Q: The target is Ribonuclease VapC, the toxin half of a bacterial toxin–antitoxin pair, and the binder is a nanobody. Here are the starting sequences, each numbered straight along its chain.
Target: MSYLIDTNVLSELRRRSPDPGVAAWFAQRPATTLYVSVLTLGEIRKGIEGVTDDRRRQALLDWLETDLPAFFTGRVLPIDRAVADRWGRLVAAAGRPLPAIESLLAATALTHDLVLVTRNSKDFAGLPVVTLNPWST
Starting binder: QVQLVESGGGLVQAGGSLRLSCAASGSVSGIDAMGWYRQAPGKQRDFLAVITRGGITDYADSVKGRFTISRDNAKNTAYLQMNSLKVEDTAVYYCAAYVFKPTFAKYWGQGTQVTVSS

Computed backbone of the complex, before any changes:
């Protein structure tokens, strides 16, 4: 079983005292089963651009630019042709407007047969993606 | 704890080659990835290459095709083969080791100077 982990999971694991359920879930998974989207890296970059404390900003930049690429080497998934095609089918079938980031994450998970690990399972309600919330298990 | 010692730096002519080594010691069984970085004077430390325990690699665009990372898991040593060196490759080169469980830990070496002359 392999997993696509989102921004909230990665941010939680960086906290000084992360949620025990999230930490335990992460510790029990081989690194080779954990994937991240390029969109999640972009969301982290967006968040860093709003940080005004120079020391905290530099620590977050080191995390984003060195640690995450090292941890996810070979497991950073692009929005490529296959994912974009899946996304188009997903959005067309939904019958309602879908937020772009969430629907692209769902399309990524579907394309690669991944469980989407997120705190916000309701954002994906009605979509054919399997989700897991490590905060509630 | 993990200790890292870089070696193989020095002076080399532009267009030349150099091979850096990074030997890890201490609690080495937990090392999941090793990487190479460099820092030129007055600049930030830049990512160059990373290799996982399983041999999966990634490279910065600026060195792709010229630099090759490898590792010897039995010796707990990572290598950086640097070919077609340019004056702009002059920097202190740092090795890093990553231990991912239970949460991220990162260790740095002290660095080795590489100077590329024209």
């Amino acid at each position: 079983m392999s997993y696509l982990i989102d921004t909230n999971v990665l941010s939680e694991l960086r906290r000084r005292s992360p949620d025990p359920g999230v930490a335990a879930w992460f510790a029990q998974r081989p690194a080779t089963t954990l994937y991240v989207s390029v969109l999640t890296l972009g969301e982290i970059r967006k968040g860093i651009e709003g940080v005004t404390d120079d020391r905290r900003r530099q620590a977050l930049l080191d995390w984003l630019e060195t640690d995450l690429p090292a941890f996810f080497t070979g497991r950073v998934l692009p929005i490529d042709r296959a994912v974009a095609d899946r996304w188009g089918r997903l959005v067309a079938a939904a019958g309602r407007p879908l937020p772009a980031i969430e629907s692209l994450l769902a399309a990524t998970a579907l394309t690669h047969d991944l469980v989407l690990v997120t705190r916000n399972s309701k954002d994906f309600a009605g979509l054919p993606v399997v989700t897991l919330n490590p905060w509630s298990t | 704890q993990v200790q890292l010692v870089e070696s193989g730096g020095g002076l080399v002519q532009a267009g030349g080659s150099l091979r850096l080594s990074c030997a890890a010691s201490g609690s080495v069984s937990g090392i999941d990835a090793m990487g190479w970085y460099r820092q030129a004077p007055g600049k930030q430390r830049d990512f160059l290459a990373v290799i996982t325990r399983g041999g999966i690699t990634d490279y910065a665009d600026s060195v792709k095709g010229r630099f090759t990372i490898s590792r010897d898991n039995a010796k707990n040593t990572a290598y950086l083969q640097m070919n077609s060196l340019k004056v702009e490759d002059t920097a202190v080169y740092y090795c890093a080791a990553y231990v991912f469980k239970p949460t991220f830990a990162k260790y740095w070496g002290q660095g080795t100077q590489v100077t590329v002359s024209s």
How does the starting design sit?

A: It lies mainly against target helices, around Thr66, Asp67, Ala70 and Phe71, and reaches the loop residue Thr73. From the binder's CDR2, Val50 touches Ala70 and Thr73, while Thr52 and Ile56 both meet Thr73. From CDR3, Tyr98 rests on Asp67 and Ala70, and Phe100 and Phe104 both lie against Phe71. Lys106 forms salt bridges with Asp62 and Asp67, and framework Tyr37 leans on Thr66. All the poses, and every verdict on binding that follows, come from computation; nothing here has been measured at the bench.

Q: The first round makes two changes together: Val50→Ile in CDR2 and Phe104→Leu in CDR3. Would this variant outcompete the starting design for the target?

A: Yes, plausibly it would, so the pair is carried forward as the best design so far. Ile50 keeps Val50's contacts with Ala70 and Thr73, while residue 104 trades Phe71 for Asp67. Isoleucine is one carbon larger than valine, which may fill the greasy surface a little better. The changes came together, so neither can claim the credit.

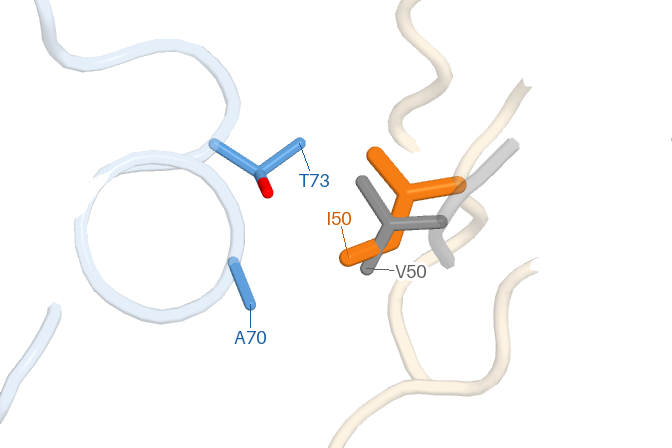
Val50→Ile beside target residues Ala70 and Thr73, with the old side chain in gray, the new one in orange and the target in blue. Throughout, dashed lines are the polar contacts of just the one model drawn; only those that persist from model to model count as bonds in the text.

Q: Next, Asp58→Asn, at the edge of CDR2. Where does it land relative to the best design so far?

A: Far below it, by prediction, so the change is dropped. Asp58 only grazes Thr73, and with Asn58 the model can no longer place the binder reliably. Asparagine is almost the same size but carries no charge, so the lost negative charge may matter. The slight contact does not explain so large a drop.

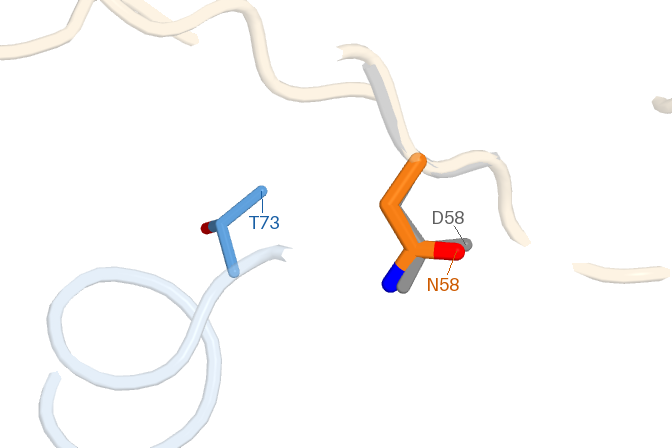
Asp58→Asn near target residue Thr73, with the variant laid onto the earlier design's pose.

Q: The following round pairs Ile50→Gln in CDR2 with Tyr98→Arg in CDR3. What is the verdict?

A: Detrimental, and heavily so in the predictions; the best design so far is unchanged. Before, Ile50 covers Ala70 and Thr73, and Tyr98 lies on Ala70. Afterwards no dependable pose remains for either. Both changes put polar or charged groups where the neighbours include a bare alanine, which is a likely reason, though the pair cannot be split.

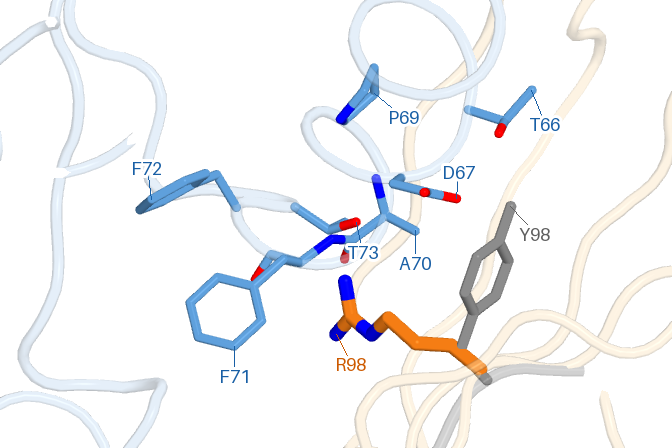
Tyr98→Arg with target residues Thr66, Asp67, Pro69, Ala70, Phe71, Phe72 and Thr73, the variant laid onto the earlier design's pose.

Q: Now Ile56→Leu, also in CDR2. Is it affinity-enhancing, affinity-reducing or affinity-neutral?

A: Affinity-reducing, with a large predicted loss, so Ile56 stays. Ile56 rests on Thr73, and with Leu56 the modelled placement becomes untrustworthy. The two side chains have the same atoms and differ only in where they branch. That shape difference may count here, but the contacts do not show how.

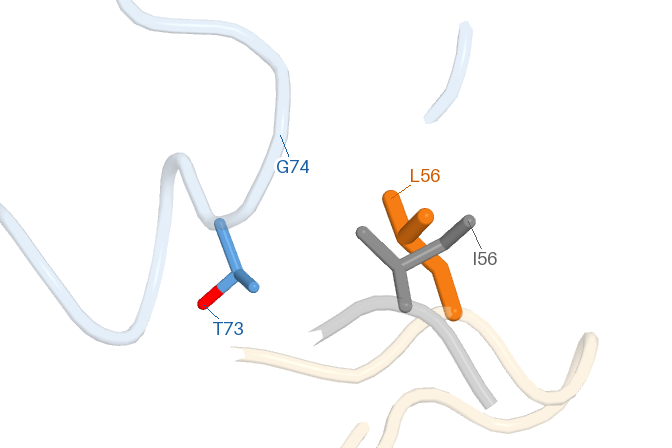
Ile56→Leu beside target residues Thr73 and Gly74.

Q: Tyr98→Leu comes next, in CDR3. What happens to binding of the target?

A: Binding probably improves, and Leu98 joins the best design so far. Tyr98 touches Ala70; Leu98 instead meets Asp67 and Phe71, and the whole binder shifts. Tyr37 now hydrogen-bonds to Asp62 and Gln44 reaches Gln58, while Ile50 and Thr52 let go of Thr73. A smaller, purely greasy side chain may allow this closer fit beside Phe71.

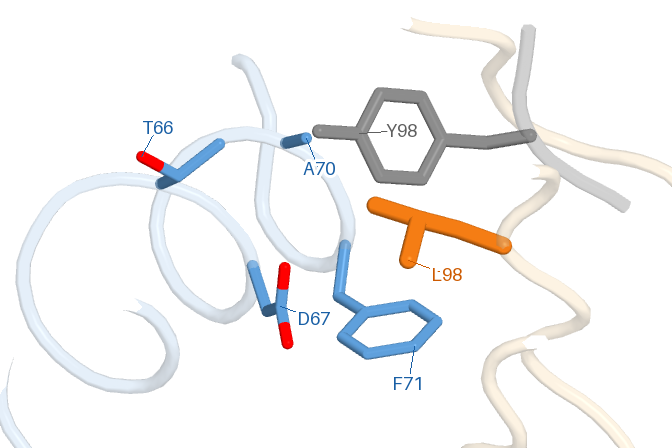
Tyr98→Leu with target residues Thr66, Asp67, Ala70 and Phe71.

Q: Then Thr52→His, in CDR2. Would it outcompete the best design so far?

A: No, plausibly it would lose, and by a wide margin; Thr52 is kept. Thr52 makes only light contact with Ala70 and Thr73. His52 touches both more fully and adds a hydrogen bond to Thr73, yet the prediction still falls. The bulkier ring may cost more than it earns, but the contacts alone would not have foretold this.

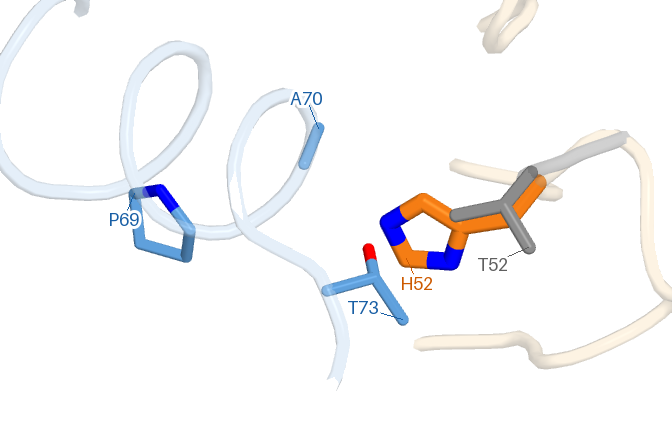
Thr52→His near target residues Pro69, Ala70 and Thr73.

Q: In CDR3, Lys101→His. Where does it land relative to the best design so far?

A: Above it, according to the model, so His101 is carried forward. Lys101 lies on Phe26 and its side chain hydrogen-bonds to the backbone of Phe26 and Arg29. His101 keeps the bond to Arg29's backbone and rests on Ala27 instead. Nearby, Thr103 gains Ala23 and Thr52 gains Ala70. A shorter, aromatic side chain may suit this spot better than a long, charged one.

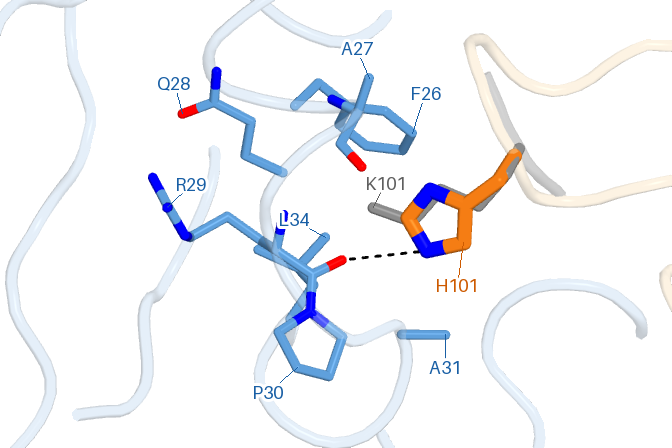
Lys101→His with target residues Phe26, Ala27, Gln28, Arg29, Pro30, Ala31 and Leu34.

Q: The neighbouring residue changes next: Pro102→Thr. What is the verdict?

A: Detrimental, with a large predicted drop; Pro102 remains. Pro102 has only faint contact with Ala23, Phe26 and Ala27, and Thr102 has none that lasts. The wider effect is on its neighbours: Leu98 loses Phe71, and Phe100 loses Ala31 and Phe72. Proline is the more rigid residue, so it may help hold the loop in shape.

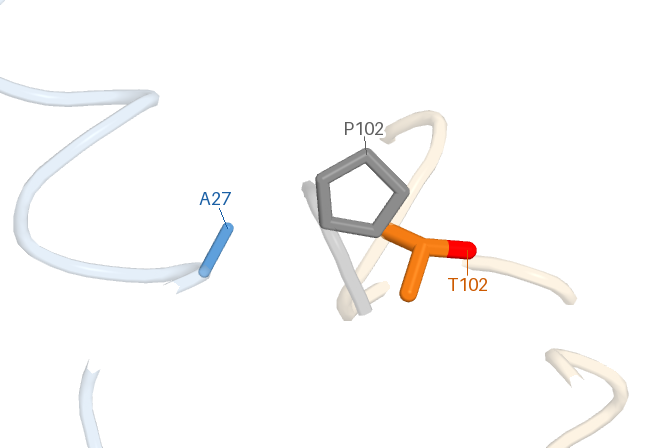
Pro102→Thr beside target residue Ala27.

Q: Another pair follows: Ile50→Leu in CDR2 and Leu104→Ala in CDR3. How would you categorise it?

A: Affinity-reducing, strongly so by prediction, and the best design so far stands. Residue 50 moves from Thr66 to Ala70. Leu104 touches Phe26 and Phe71, but Ala104 reaches only Phe71. Ile56 also loses Thr73, and Thr103 loses Leu13. The much smaller alanine probably leaves greasy surface uncovered, though the share owed to each change is unknown.

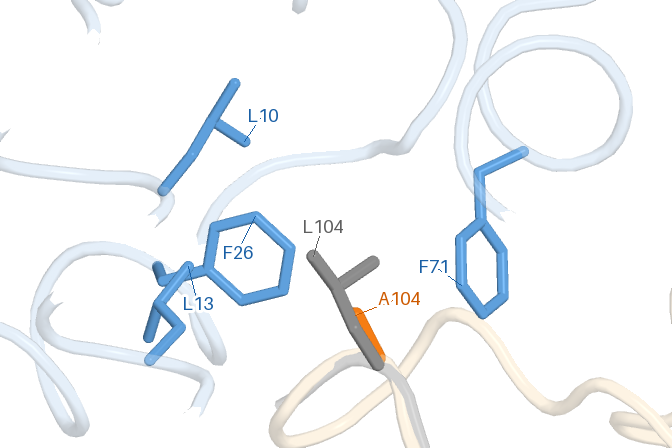
Leu104→Ala with target residues Leu10, Leu13, Phe26 and Phe71.

Q: Phe100→Tyr, at the heart of CDR3. What happens to binding?

A: Binding probably deteriorates, and badly, so Phe100 stays. Phe100 sits among Phe26, Ala31, Leu34, Phe71 and Phe72, and Tyr100 touches the same five. The one addition is a polar hydroxyl, which may be unwelcome among such greasy neighbours. The contact list itself shows no loss.

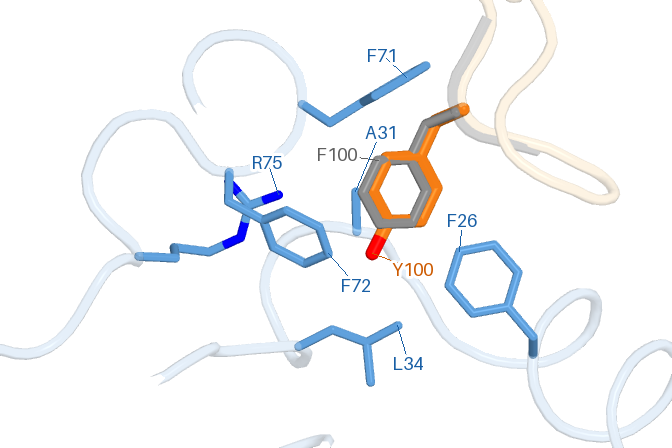
Phe100→Tyr with target residues Phe26, Ala31, Leu34, Phe71, Phe72 and Arg75.

Q: Next is His101→Gly, at a position that has already changed once. Would it outcompete the best design so far?

A: No, plausibly it would lose heavily, and His101 is retained. Glycine has no side chain, so the contact with Ala27 and the hydrogen bond to Arg29's backbone both go, leaving a faint brush with Phe26. Thr103 swaps Leu13 and Ala23 for Pro18. Losing the side chain's anchoring is the likeliest reason.

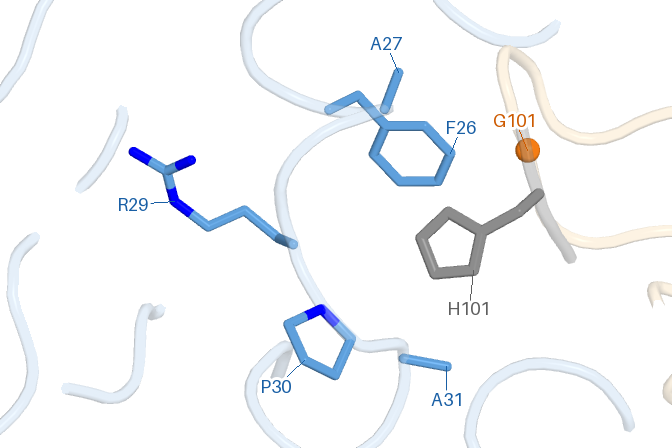
His101→Gly with target residues Phe26, Ala27, Arg29, Pro30 and Ala31.

Q: Now Ile50→Val and Phe100→Tyr together. Where does this variant land?

A: Far below the best design so far in the predictions, so neither change is kept. Val50 still touches Thr66, as Ile50 does, and Tyr100 keeps all five of Phe100's contacts. Phe100→Tyr alone already brings a large predicted loss, so it may account for this one. The round says little about valine at 50.

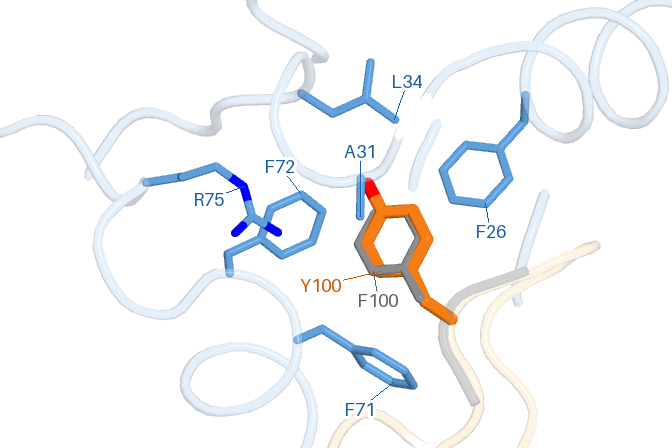
Phe100→Tyr, from the paired variant, with target residues Phe26, Ala31, Leu34, Phe71, Phe72 and Arg75.

Q: Phe100→Leu tries a different side chain at that position. What is the verdict?

A: Detrimental, again by a large predicted margin; Phe100 holds its place. Leu100 keeps Phe26, Ala31 and Phe71 but loses Leu34 and Phe72. His101 gains a hydrogen bond to Phe26's backbone, which does not rescue the score. Leucine is greasy but smaller and not aromatic, so it probably fills the pocket less well.

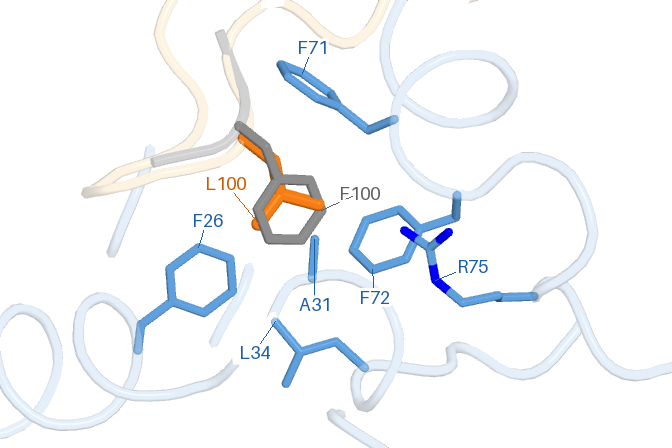
Phe100→Leu with target residues Phe26, Ala31, Leu34, Phe71, Phe72 and Arg75.

Q: Two CDR3 changes come together next: Leu98→Ile and Leu104→Ser. Which category fits?

A: Affinity-reducing, and by a lot in the model, so both leucines stay. Leu98 covers Asp67 and Phe71, and Leu104 covers Phe26 and Phe71; with the pair changed, no trustworthy pose is left. Serine is small and polar, a poor match for two phenylalanines, but the effect of Ile98 cannot be separated from it.

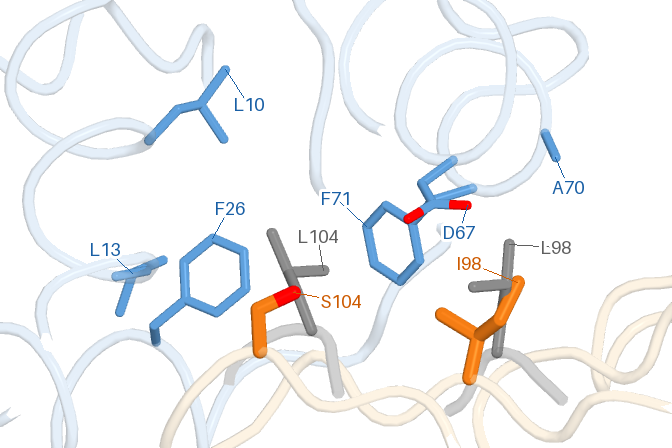
Leu98→Ile and Leu104→Ser with target residues Leu10, Leu13, Phe26, Asp67, Ala70 and Phe71.

Q: Ala33→Ser moves to CDR1. What happens to binding?

A: Binding probably deteriorates sharply, and Ala33 is kept. Residue 33 only skims Ala70 either way. Elsewhere, Tyr37 loses Asp62 and Gln44 loses Gln58, while Ile50 and Thr52 return to Thr73. The added hydroxyl may disturb the packing around it, though the direct contact does not explain the size of the loss.

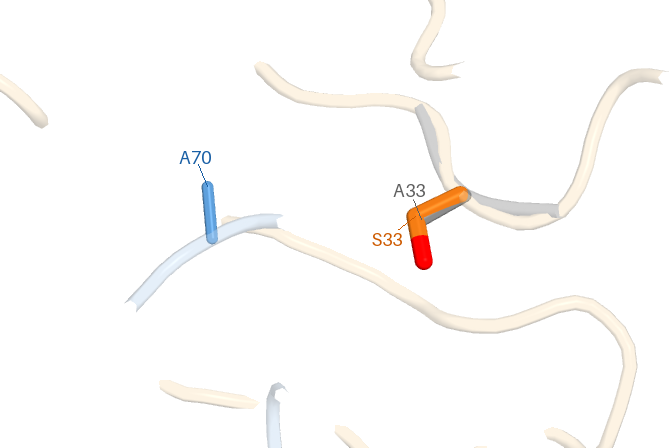
Ala33→Ser near target residue Ala70, with the old binder laid onto the new pose.

Q: And Leu98→Arg, on its own this time. Would it outcompete the best design so far?

A: No, plausibly it would lose by a wide margin, so Leu98 stays. Leu98 rests on Asp67 and Phe71, and with Arg98 the model finds no reliable placement. Asp67 might seem to invite a positive charge, but a long, charged side chain probably sits poorly beside Phe71.

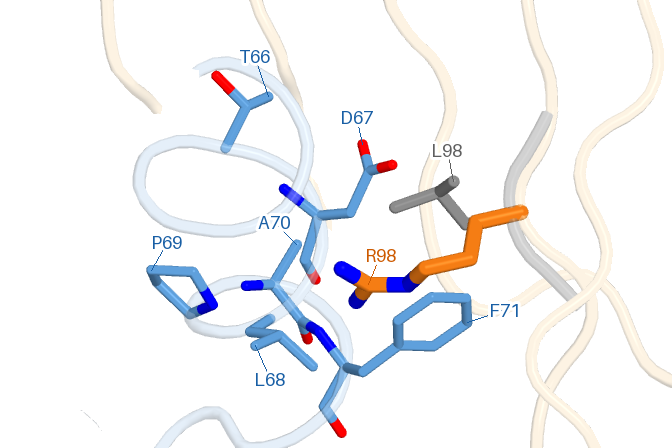
Leu98→Arg with target residues Thr66, Asp67, Leu68, Pro69, Ala70 and Phe71, the variant laid onto the earlier design's pose.

Q: Which design is the overall best, then?

A: The one carrying Val50→Ile, Tyr98→Leu, Lys101→His and Phe104→Leu, predicted to bind far better than the start.
Final binder: QVQLVESGGGLVQAGGSLRLSCAASGSVSGIDAMGWYRQAPGKQRDFLAIITRGGITDYADSVKGRFTISRDNAKNTAYLQMNSLKVEDTAVYYCAALVFHPTLAKYWGQGTQVTVSS

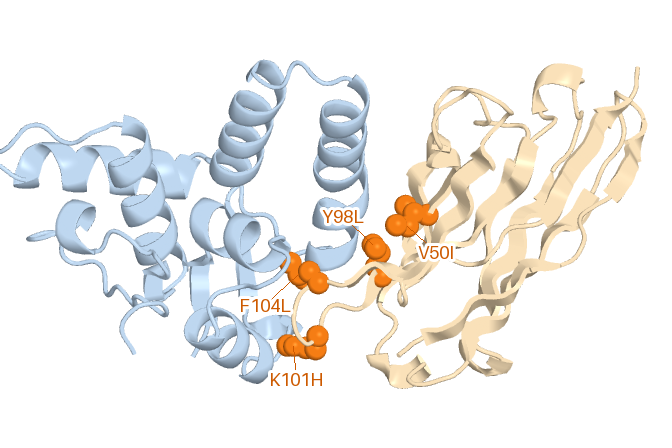
The whole final complex, with the target in pale blue, the binder in pale orange and the side chains that differ from the start as orange spheres.

Q: What does this target want from a binder?

A: The predictions favor a greasy CDR3 centred on Phe100, which needs to be a phenylalanine: both tyrosine and leucine fare far worse. Leucine is favored at 98, where arginine fails alone. Leucine also looks suitable at 104, though every change there came with another, as did every change at 50, where isoleucine is the present choice. At 101, histidine beats lysine, and glycine loses badly.

Around this core, the predictions favor leaving Ala33, Thr52, Ile56, Asp58 and Pro102 alone, even where their own contacts are slight. Lys106, never varied, pairs with Asp62 and Asp67 and seems worth keeping. What to avoid is polar or charged groups against the phenylalanine-rich surface, shrinking the side chains that cover it, and trusting an added contact to mean better binding, as Thr52→His warns.